Client: The target is the DNA anti-recombination protein RmuC from Rhizorhapis.

Target sequence: MKRLIAKRERVVRARRVQHLLASVETARAQNEASALEDNARRVSSVRAELYITDQFTSGAQLASLRELAGRLEQAGRHLDGAIYDAHKRVEQRETELRLANRDKEIAERLKEKAARALAEQMEARLQSLPRHKRSALLGDV

Starting binder: MRRLRRAARRFKRSFKRFSKSIDALIRRAKRRARRAASSGGDDDSSRRRANSILRLIRKAYRLMKSITKSMVIIAESEDDYDRRRRRR

Co-folded model of the target and the binder:
């Protein structure tokens, strides 16, 4: 019985580690998605500045600004795809976190069940003993 | 998941090539700003405009570098996740 409780405790510790790791992975995915969204906002801002500057620029400087604006537009399109992919990754990590939390809760309940079963077993043993032996066992509590 | 990993690797390669193109653009803009500063000691407006354009191009360069870094991080994170998932 005490060996079963020790085995259950080892499983609980493993599930708590797995839950923690899933939480870290979720936070990492959220930060990565947030960084891409921040970059997309900055792309829009810099493109707006280029548009304003373009209106009073000419010659070879204008050609350089238009080339840069085109590259930023292309980067914006790539970012849109990456943001979609990053959000799908966040959803996947959140699902795994929910599953890891469920597994942790199951392991905790199984340990609690084993602990209650041991307590009931010990109570039954004490009630089946002669009185003087019962007192000797309780003296250790 | 397979689709996300493949797309992330494609973005990584695409942004690497794109980042190199931006370096050439920045070098050209730096040379242009230096020429405007040394030849035009007579017009503050022209000098201020050249410096403003260079600042804008440098801002765009740093942004593209940040985008490239973010895409590399995502591609590596996806590869690591796939390896761990296959071992479960």
């Amino acid at each position: 019985m005490k060996r079963l409780i020790a085995k259950r405790e080892r499983v609980v510790r493993a599930r708590r580690v797995q839950h923690l790791l899933a939480s870290v992975e979720t936070a990492r995915a959220q930060n990565e998605a947030s960084a891409l969204e921040d970059n997309a906002r900055r792309v829009s801002s810099v493109r707006a500045e280029l548009y304003i500057t373009d209106q009073f620029t000419s010659g070879a400087q204008l050609a350089s600004l238009r080339e840069l604006a085109g590259r930023l537009e292309q980067a914006g399109r790539h970012l849109d795809g990456a943001i979609y992919d990053a959000h799908k990754r966040v959803e996947q990590r959140e699902t795994e976190l929910r599953l890891a939390n469920r597994d942790k809760e199951i392991a905790e309940r199984l340990k609690e069940k084993a602990a209650r079963a041991l307590a009931e077993q010990m109570e039954a043993r004490l009630q089946s003993l002669p009185r003087h032996k019962r007192s000797a066992l309780l003296g250790d509590v | 998941m397979r689709r996300l990993r493949r797309a992330a690797r494609r973005f990584k390669r695409s942004f690497k090539r794109f980042s190199k193109s931006i370096d050439a653009l920045i070098r050209r803009a730096k040379r242009r700003a230096r020429r405007a500063a040394s030849s035009g000691g007579d017009d503050d407006s022209s000098r201020r405009r050249a410096n403003s354009i260079l600042r804008l191009i440098r801002k765009a360069y740093r942004l593209m570098k940040s985008i490239t870094k973010s895409m590399v991080i995502i591609a590596e994170s996806e590869d690591d996740y796939d390896r761990r998932r296959r071992r479960r």

Consultant: All structures and binding effects discussed here are computed, not measured.

Client: What do the binder substitutions A7Y, L56Q and Y81N do?

Consultant: They bring a large predicted loss, so the start remains the running best. In binder helix 2, L56 originally rests against target E49 and L50, while Y81 lies along target R93 and hydrogen-bonds to E96. A7, in helix 1, grazes target D85. Losing hydrophobic surface may matter, but the mutant cannot be placed reliably, and no substitution can be singled out.

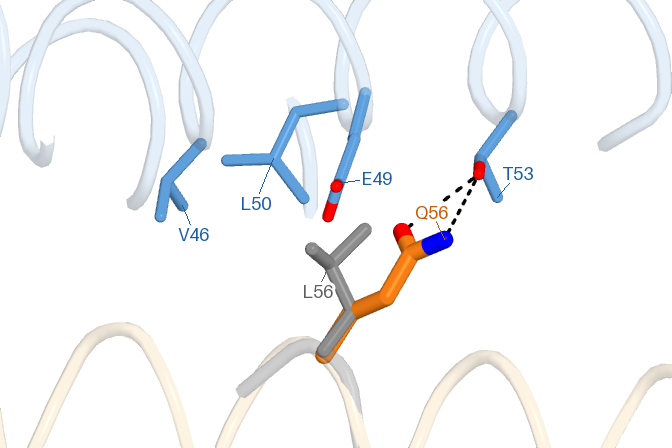
Binder L56Q near target V46, E49, L50 and T53, with the old side chain gray, the new one orange and target residues blue. Dashes in these pictures mark polar contacts in a single prediction; the text counts only contacts that most of the models share.

Client: How about M1L with I67Q?

Consultant: This mutant ranks lower and is dropped. Position 1, in a loop, has little contact to lose. I67 in helix 2 meets target N39 and L79; glutamine keeps only L79, and binder S66 and S70 lose their hydrogen bonds to N39. A polar amide probably suits that leucine neighbor poorly.

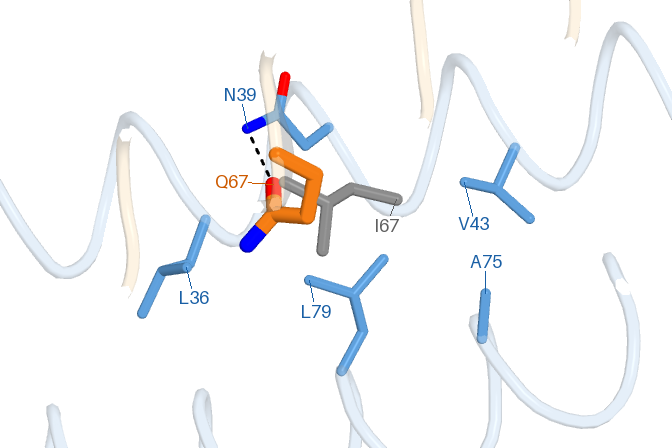
Binder I67Q near target N39 and L79.

Client: And F11W with Y81E?

Consultant: The pair is predicted to be neutral and is not kept. In helix 1, tryptophan retains target H78 and exchanges A82 for A75. Glutamate at 81 replaces tyrosine's packing and hydrogen bond with a salt bridge to target R93, but sits near the negative E96, so attraction and repulsion may offset each other.

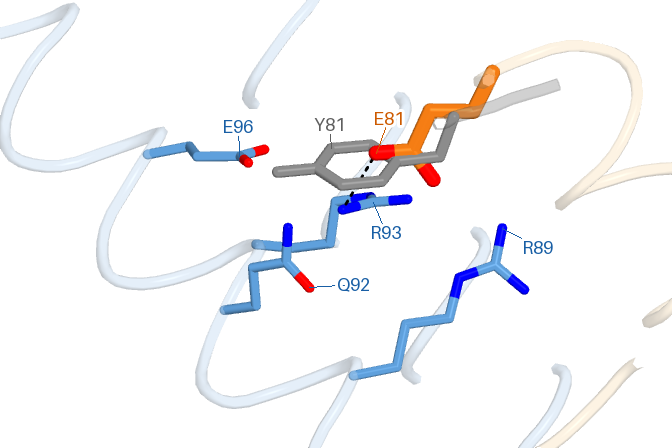
Binder Y81E near target R93 and E96.

Client: What happens with F15H and F18Q in helix 1?

Consultant: The ranking hardly moves, and the running best stays. Neither residue at 15 engages the target steadily. Glutamine at 18 lies against target R71 as phenylalanine does, adding a backbone hydrogen bond, which suggests the ring is dispensable.

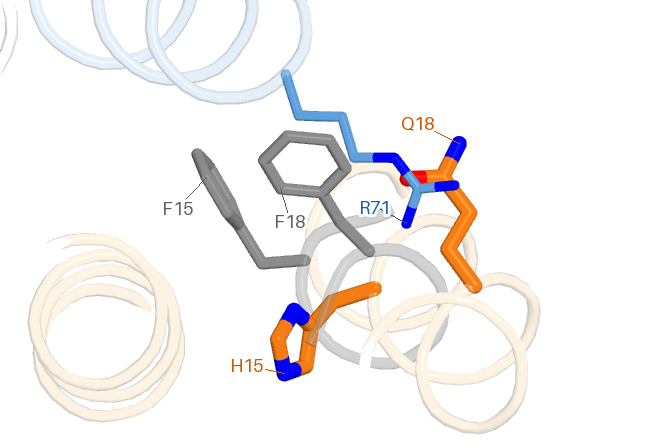
Binder F18Q and F15H with target R71, the old binder overlaid on the new pose.

Client: What about R28W and S46E?

Consultant: That is a predicted gain, and the mutant becomes the running best. Binder position 28, in helix 1, trades a salt bridge with target E67 for tryptophan packing against Q61, and binder I53 picks up target T53. Position 46 in helix 2 has no lasting contact either way, so the broad ring is the likelier cause, though it is not tested alone.

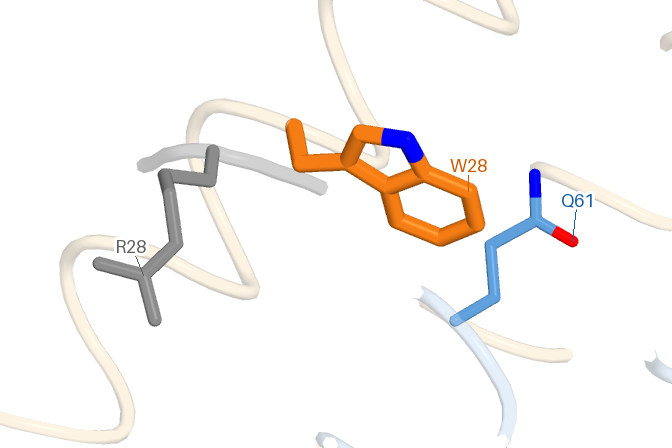
Binder R28W beside target Q61, the old binder overlaid on the new pose.

Client: On that background, what do L25F and E78L do?

Consultant: They are predicted to diminish binding sharply and are discarded. Position 25 in helix 1 touches target S64 with either side chain. In helix 2, leucine gives up E78's salt bridges to target R89 and R93 without a replacement contact. The lost charge pairs or the extra bulk at 25 could be responsible.

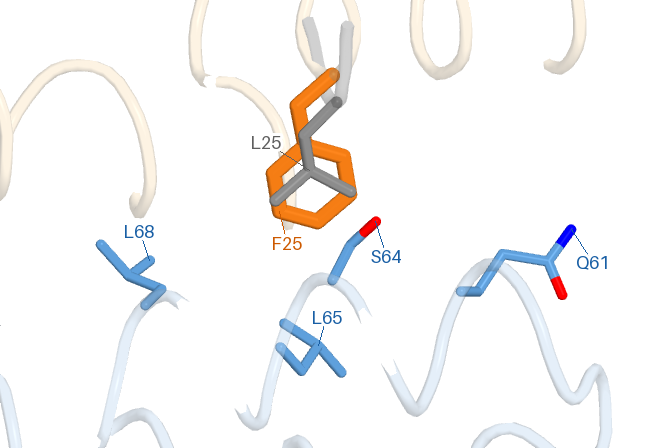
Binder L25F near target S64, L65 and L68.

Client: How do F18G, L63F and S70Y fare?

Consultant: They rank far lower, so none is kept. Glycine removes F18's contacts with target L68 and R71, and generally destabilizes helices. In helix 2, phenylalanine at 63 retains target R42 and V46 but loses V43, while tyrosine at 70 reaches A35. The larger rings may fit poorly, but their effects cannot be separated from the glycine's.

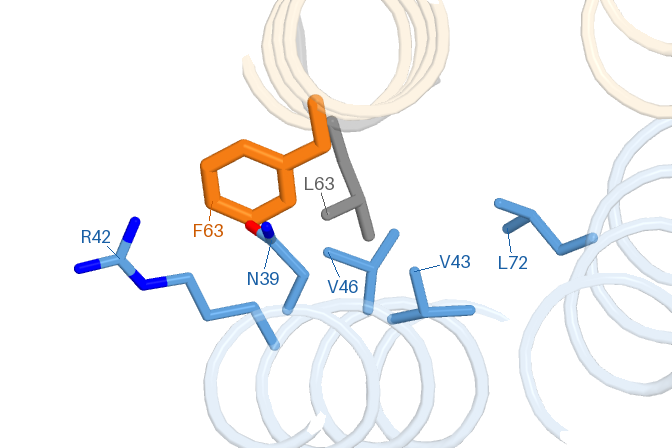
Binder L63F near target R42, V43 and V46.

Client: And R17K with S70D?

Consultant: The predicted effect is neutral, leaving the running best unchanged. Lysine in helix 1 leans on target R71, which the arginine only brushes. Aspartate turns serine's marginal contact with target N39 into a hydrogen bond. Elsewhere, binder R85 loses its salt bridge to target E96, perhaps cancelling those additions.

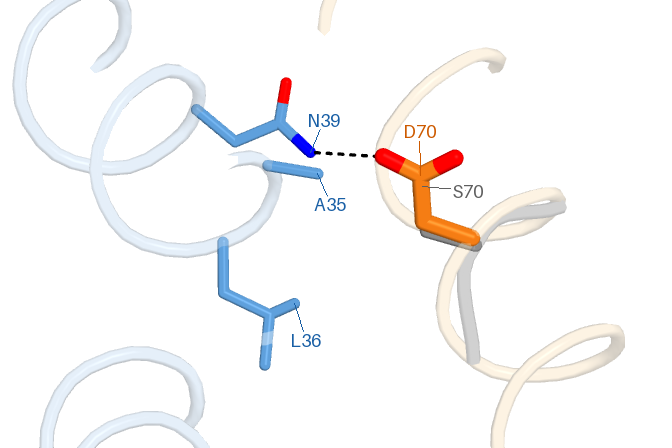
Binder S70D near target A35, L36 and N39.

Client: What comes of R3K, S77I and Y81D?

Consultant: By the model, this mutant is less likely to bind, and it is set aside. Lysine in helix 1 loses R3's salt bridge to target D85. Isoleucine in helix 2 cannot make S77's hydrogen bond to target E32. Aspartate at 81 pairs with target R93 but forfeits tyrosine's packing and its bond to E96. These losses plausibly add up.

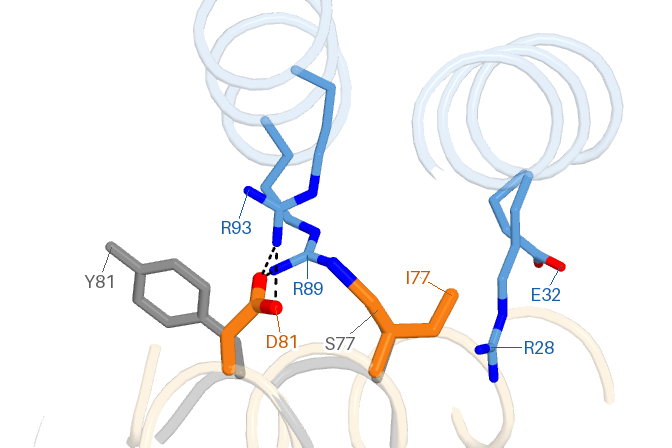
Binder Y81D and S77I near target E32 and R93, the old binder overlaid on the new pose.

Client: What about R17L, L25H and I67V?

Consultant: Together they are predicted to be deleterious and are not adopted. Position 17 loses a faint contact with target R71, histidine at 25 adds hydrogen bonds to target S64 and E67, and valine retains I67's partners, target N39 and L79. The contacts do not readily explain the drop.

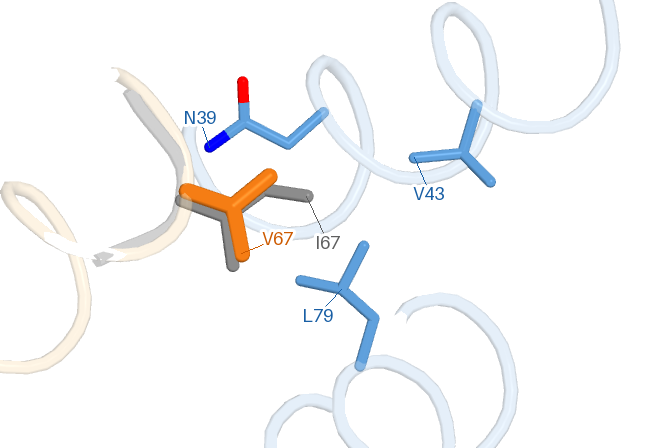
Binder I67V near target N39, V43 and L79.

Client: And R84K with R85K, toward the end of helix 2?

Consultant: The mutant ranks about level, so both arginines stay. Lysine at 85 preserves the salt bridge to target E96. At 84 it loses both an attraction to target E25 and a repulsion from target R28, possibly an even trade.

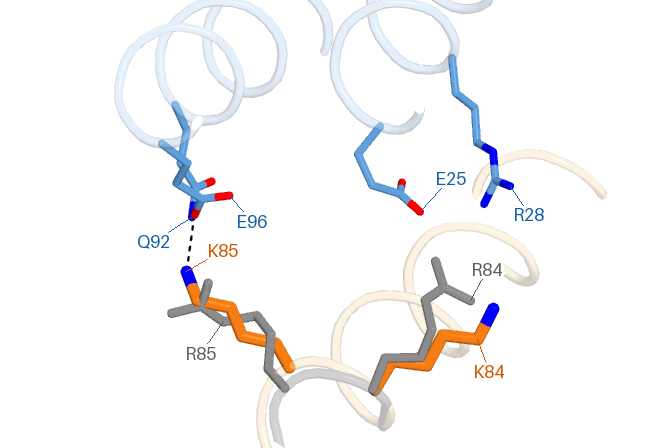
Binder R84K and R85K near target E25, R28 and E96.

Client: How do L4D, L25S and I53K compare?

Consultant: They are predicted to be neutral and are not carried forward. Aspartate at 4, in helix 1, replaces packing against target R89 with a salt bridge. Serine at 25 hydrogen-bonds to leucine's former partner, target S64. Lysine at 53, in helix 2, keeps target T53, reaches Q61 and bonds to T57. Polar contacts seem able to stand in for hydrophobic ones here.

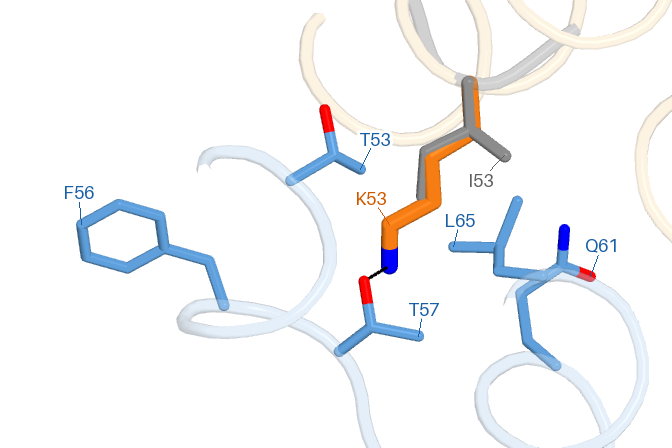
Binder I53K near target T53, T57 and Q61.

Client: What do I53L and S77N do?

Consultant: They are predicted to boost binding, and both join the running best. Leucine shifts position 53 from target T53 to L65, a more hydrophobic partner. Asparagine keeps serine's hydrogen bond to target E32 and also reaches target R28. Either could explain the gain, which comes despite lost salt bridges to target R89 and E96.

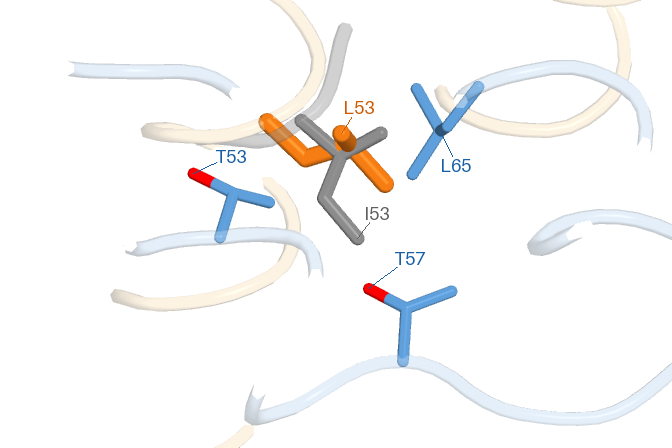
Binder I53L near target T53, T57 and L65.

Client: How about W28M, E78L and R84F?

Consultant: The result is a predicted loss, so the running best holds. Methionine still meets target Q61, with less surface than tryptophan offers. Positions 78 and 84 exchange salt bridges to target R93 and E25 for packing against target R89 and L21, respectively. Any of the three might carry the cost.

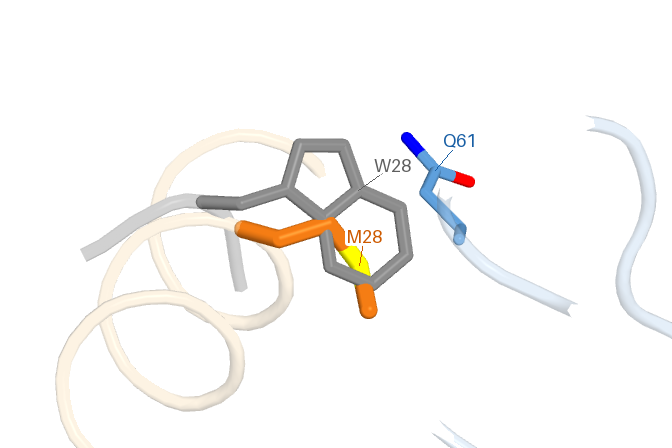
Binder W28M beside target Q61.

Client: And S70T with M71A in helix 2?

Consultant: The mutant is about as likely to bind, by the model, and is not kept. Threonine settles against target L36 and hydrogen-bonds to N39, both of which serine merely skims. Alanine loses methionine's reach to target A82, so one change may balance the other.

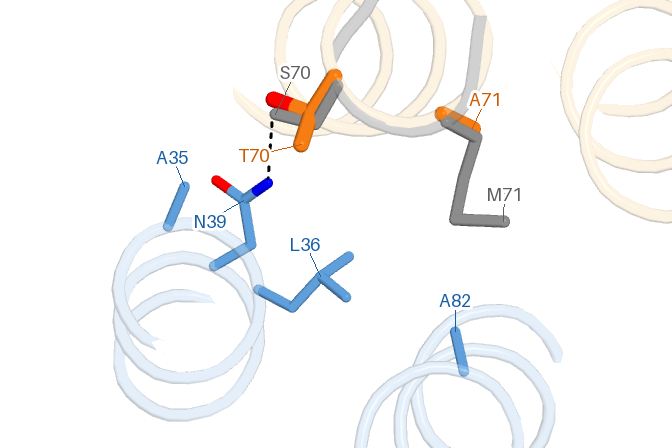
Binder S70T and M71A near target L36, N39 and A82.

Client: What happens with F18D and A36V in helix 1?

Consultant: They rank about the same, and the running best is unchanged. Aspartate gives up phenylalanine's contact with target L68 but forms a salt bridge with R71. Binder I22 now meets target L68, perhaps compensating. Position 36 has no steady partner before or after.

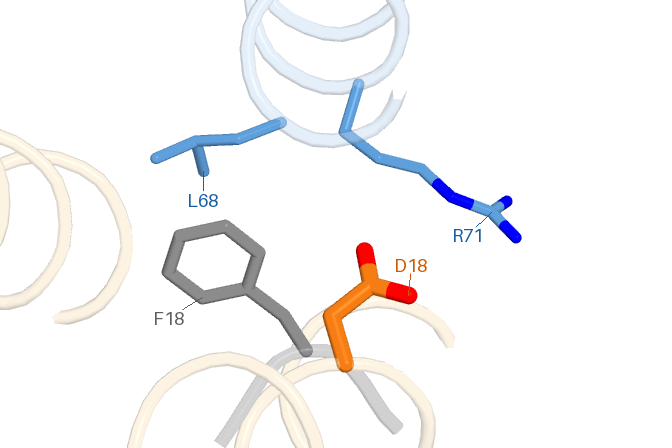
Binder F18D near target L68 and R71.

Client: What about F18D with L63I and E78I?

Consultant: This combination is predicted to be beneficial and becomes the running best. D18 again pairs with target R71, and I63 keeps leucine's contacts with target R42 and V43. I78 trades a salt bridge to target R93 for packing along R89, while binder R3 and L4 gain packing around target D85. Since F18D is neutral alongside A36V, the isoleucines may matter more, but neither is isolated.

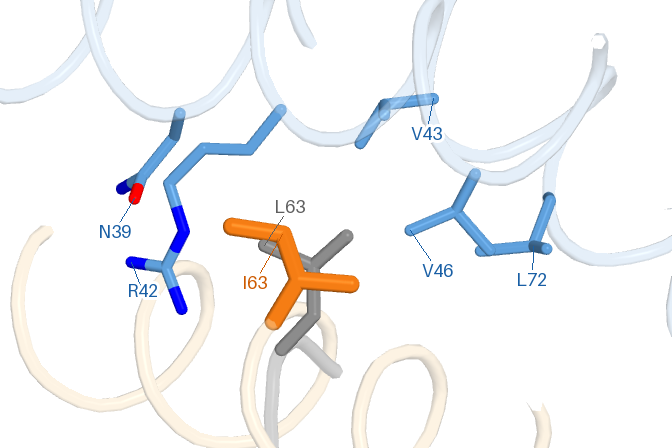
Binder L63I near target R42 and V43.

Client: How do W28R and R32L in helix 1 fare?

Consultant: They rank far lower and are rejected. Arginine at 28 hydrogen-bonds to target S64 but loses tryptophan's packing against Q61 and L65. Position 32 goes from grazing target F56 and T57 to resting on Q61. Together with the earlier gain, this points toward the tryptophan's value, although both comparisons involve a second substitution.

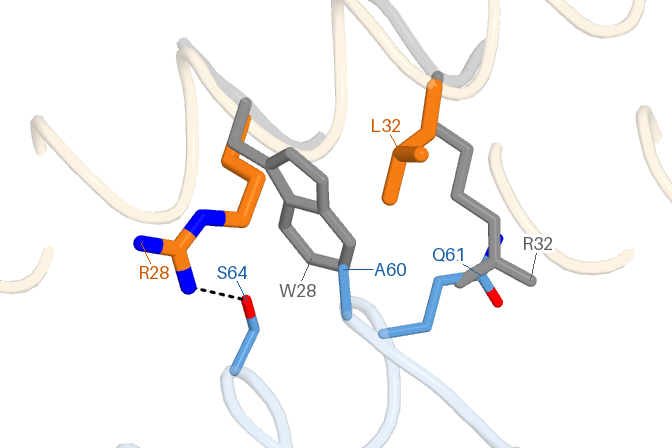
Binder W28R and R32L near target A60, Q61 and S64, the old binder overlaid on the new pose.

Client: And F11H with I22F, also in helix 1?

Consultant: The predicted loss is large, and neither is kept. F11 nestles against target A75, H78 and L79, whereas the more polar histidine meets only A82. Phenylalanine at 22 keeps target L68 and adds R71, but binder R3 loses its hold on target D85. Leaving the largely hydrophobic patch around binder position 11 is a plausible cause, as is crowding at 22.

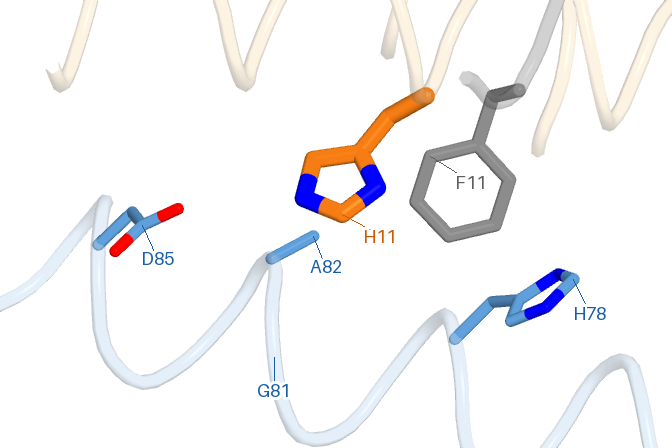
Binder F11H near target H78 and A82, the old binder overlaid on the new pose.

Client: Which design is best overall?

Consultant: The one carrying F18D, R28W, S46E, I53L, L63I, S77N and E78I. It ranks far higher than the start, with a confidently predicted interface.

Final binder: MRRLRRAARRFKRSFKRDSKSIDALIRWAKRRARRAASSGGDDDSERRRANSLLRLIRKAYRIMKSITKSMVIIAENIDDYDRRRRRR

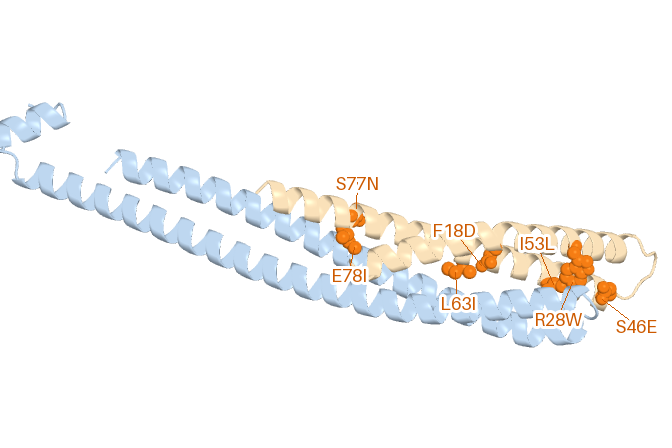
The final complex, with the target pale blue, the binder pale orange and side chains that differ from the start as orange spheres.

Client: So what does this target want from a binder?

Consultant: The predictions favor a hydrophobic face spread over two helices. Helix 1 places a large aromatic at 11 against target A75, H78 and L79, and tryptophan at 28 against Q61 and L65. Helix 2 supplies aliphatic side chains: L53 against target L65, L56 against L50, I63 against V43 and I67 against L79.

Around that face, the favored design has matched polar partners: binder R3 with target D85, D18 with R71, K59 with E49, S66 and S70 with N39, N77 with E32, and Y81 with E96. Binder positions 4, 18, 53 and 70 appear to tolerate polar alternatives that find a partner.

The predictions argue against mutants with histidine at 11, glycine at 18, rings at 22, 25 or 63, glutamine at 56 or 67, asparagine or aspartate at 81, or a replacement for W28. Position 78 is unresolved, since leucine appears in losses and isoleucine in a gain. Every substitution comes with others, so these preferences are inferences from combinations.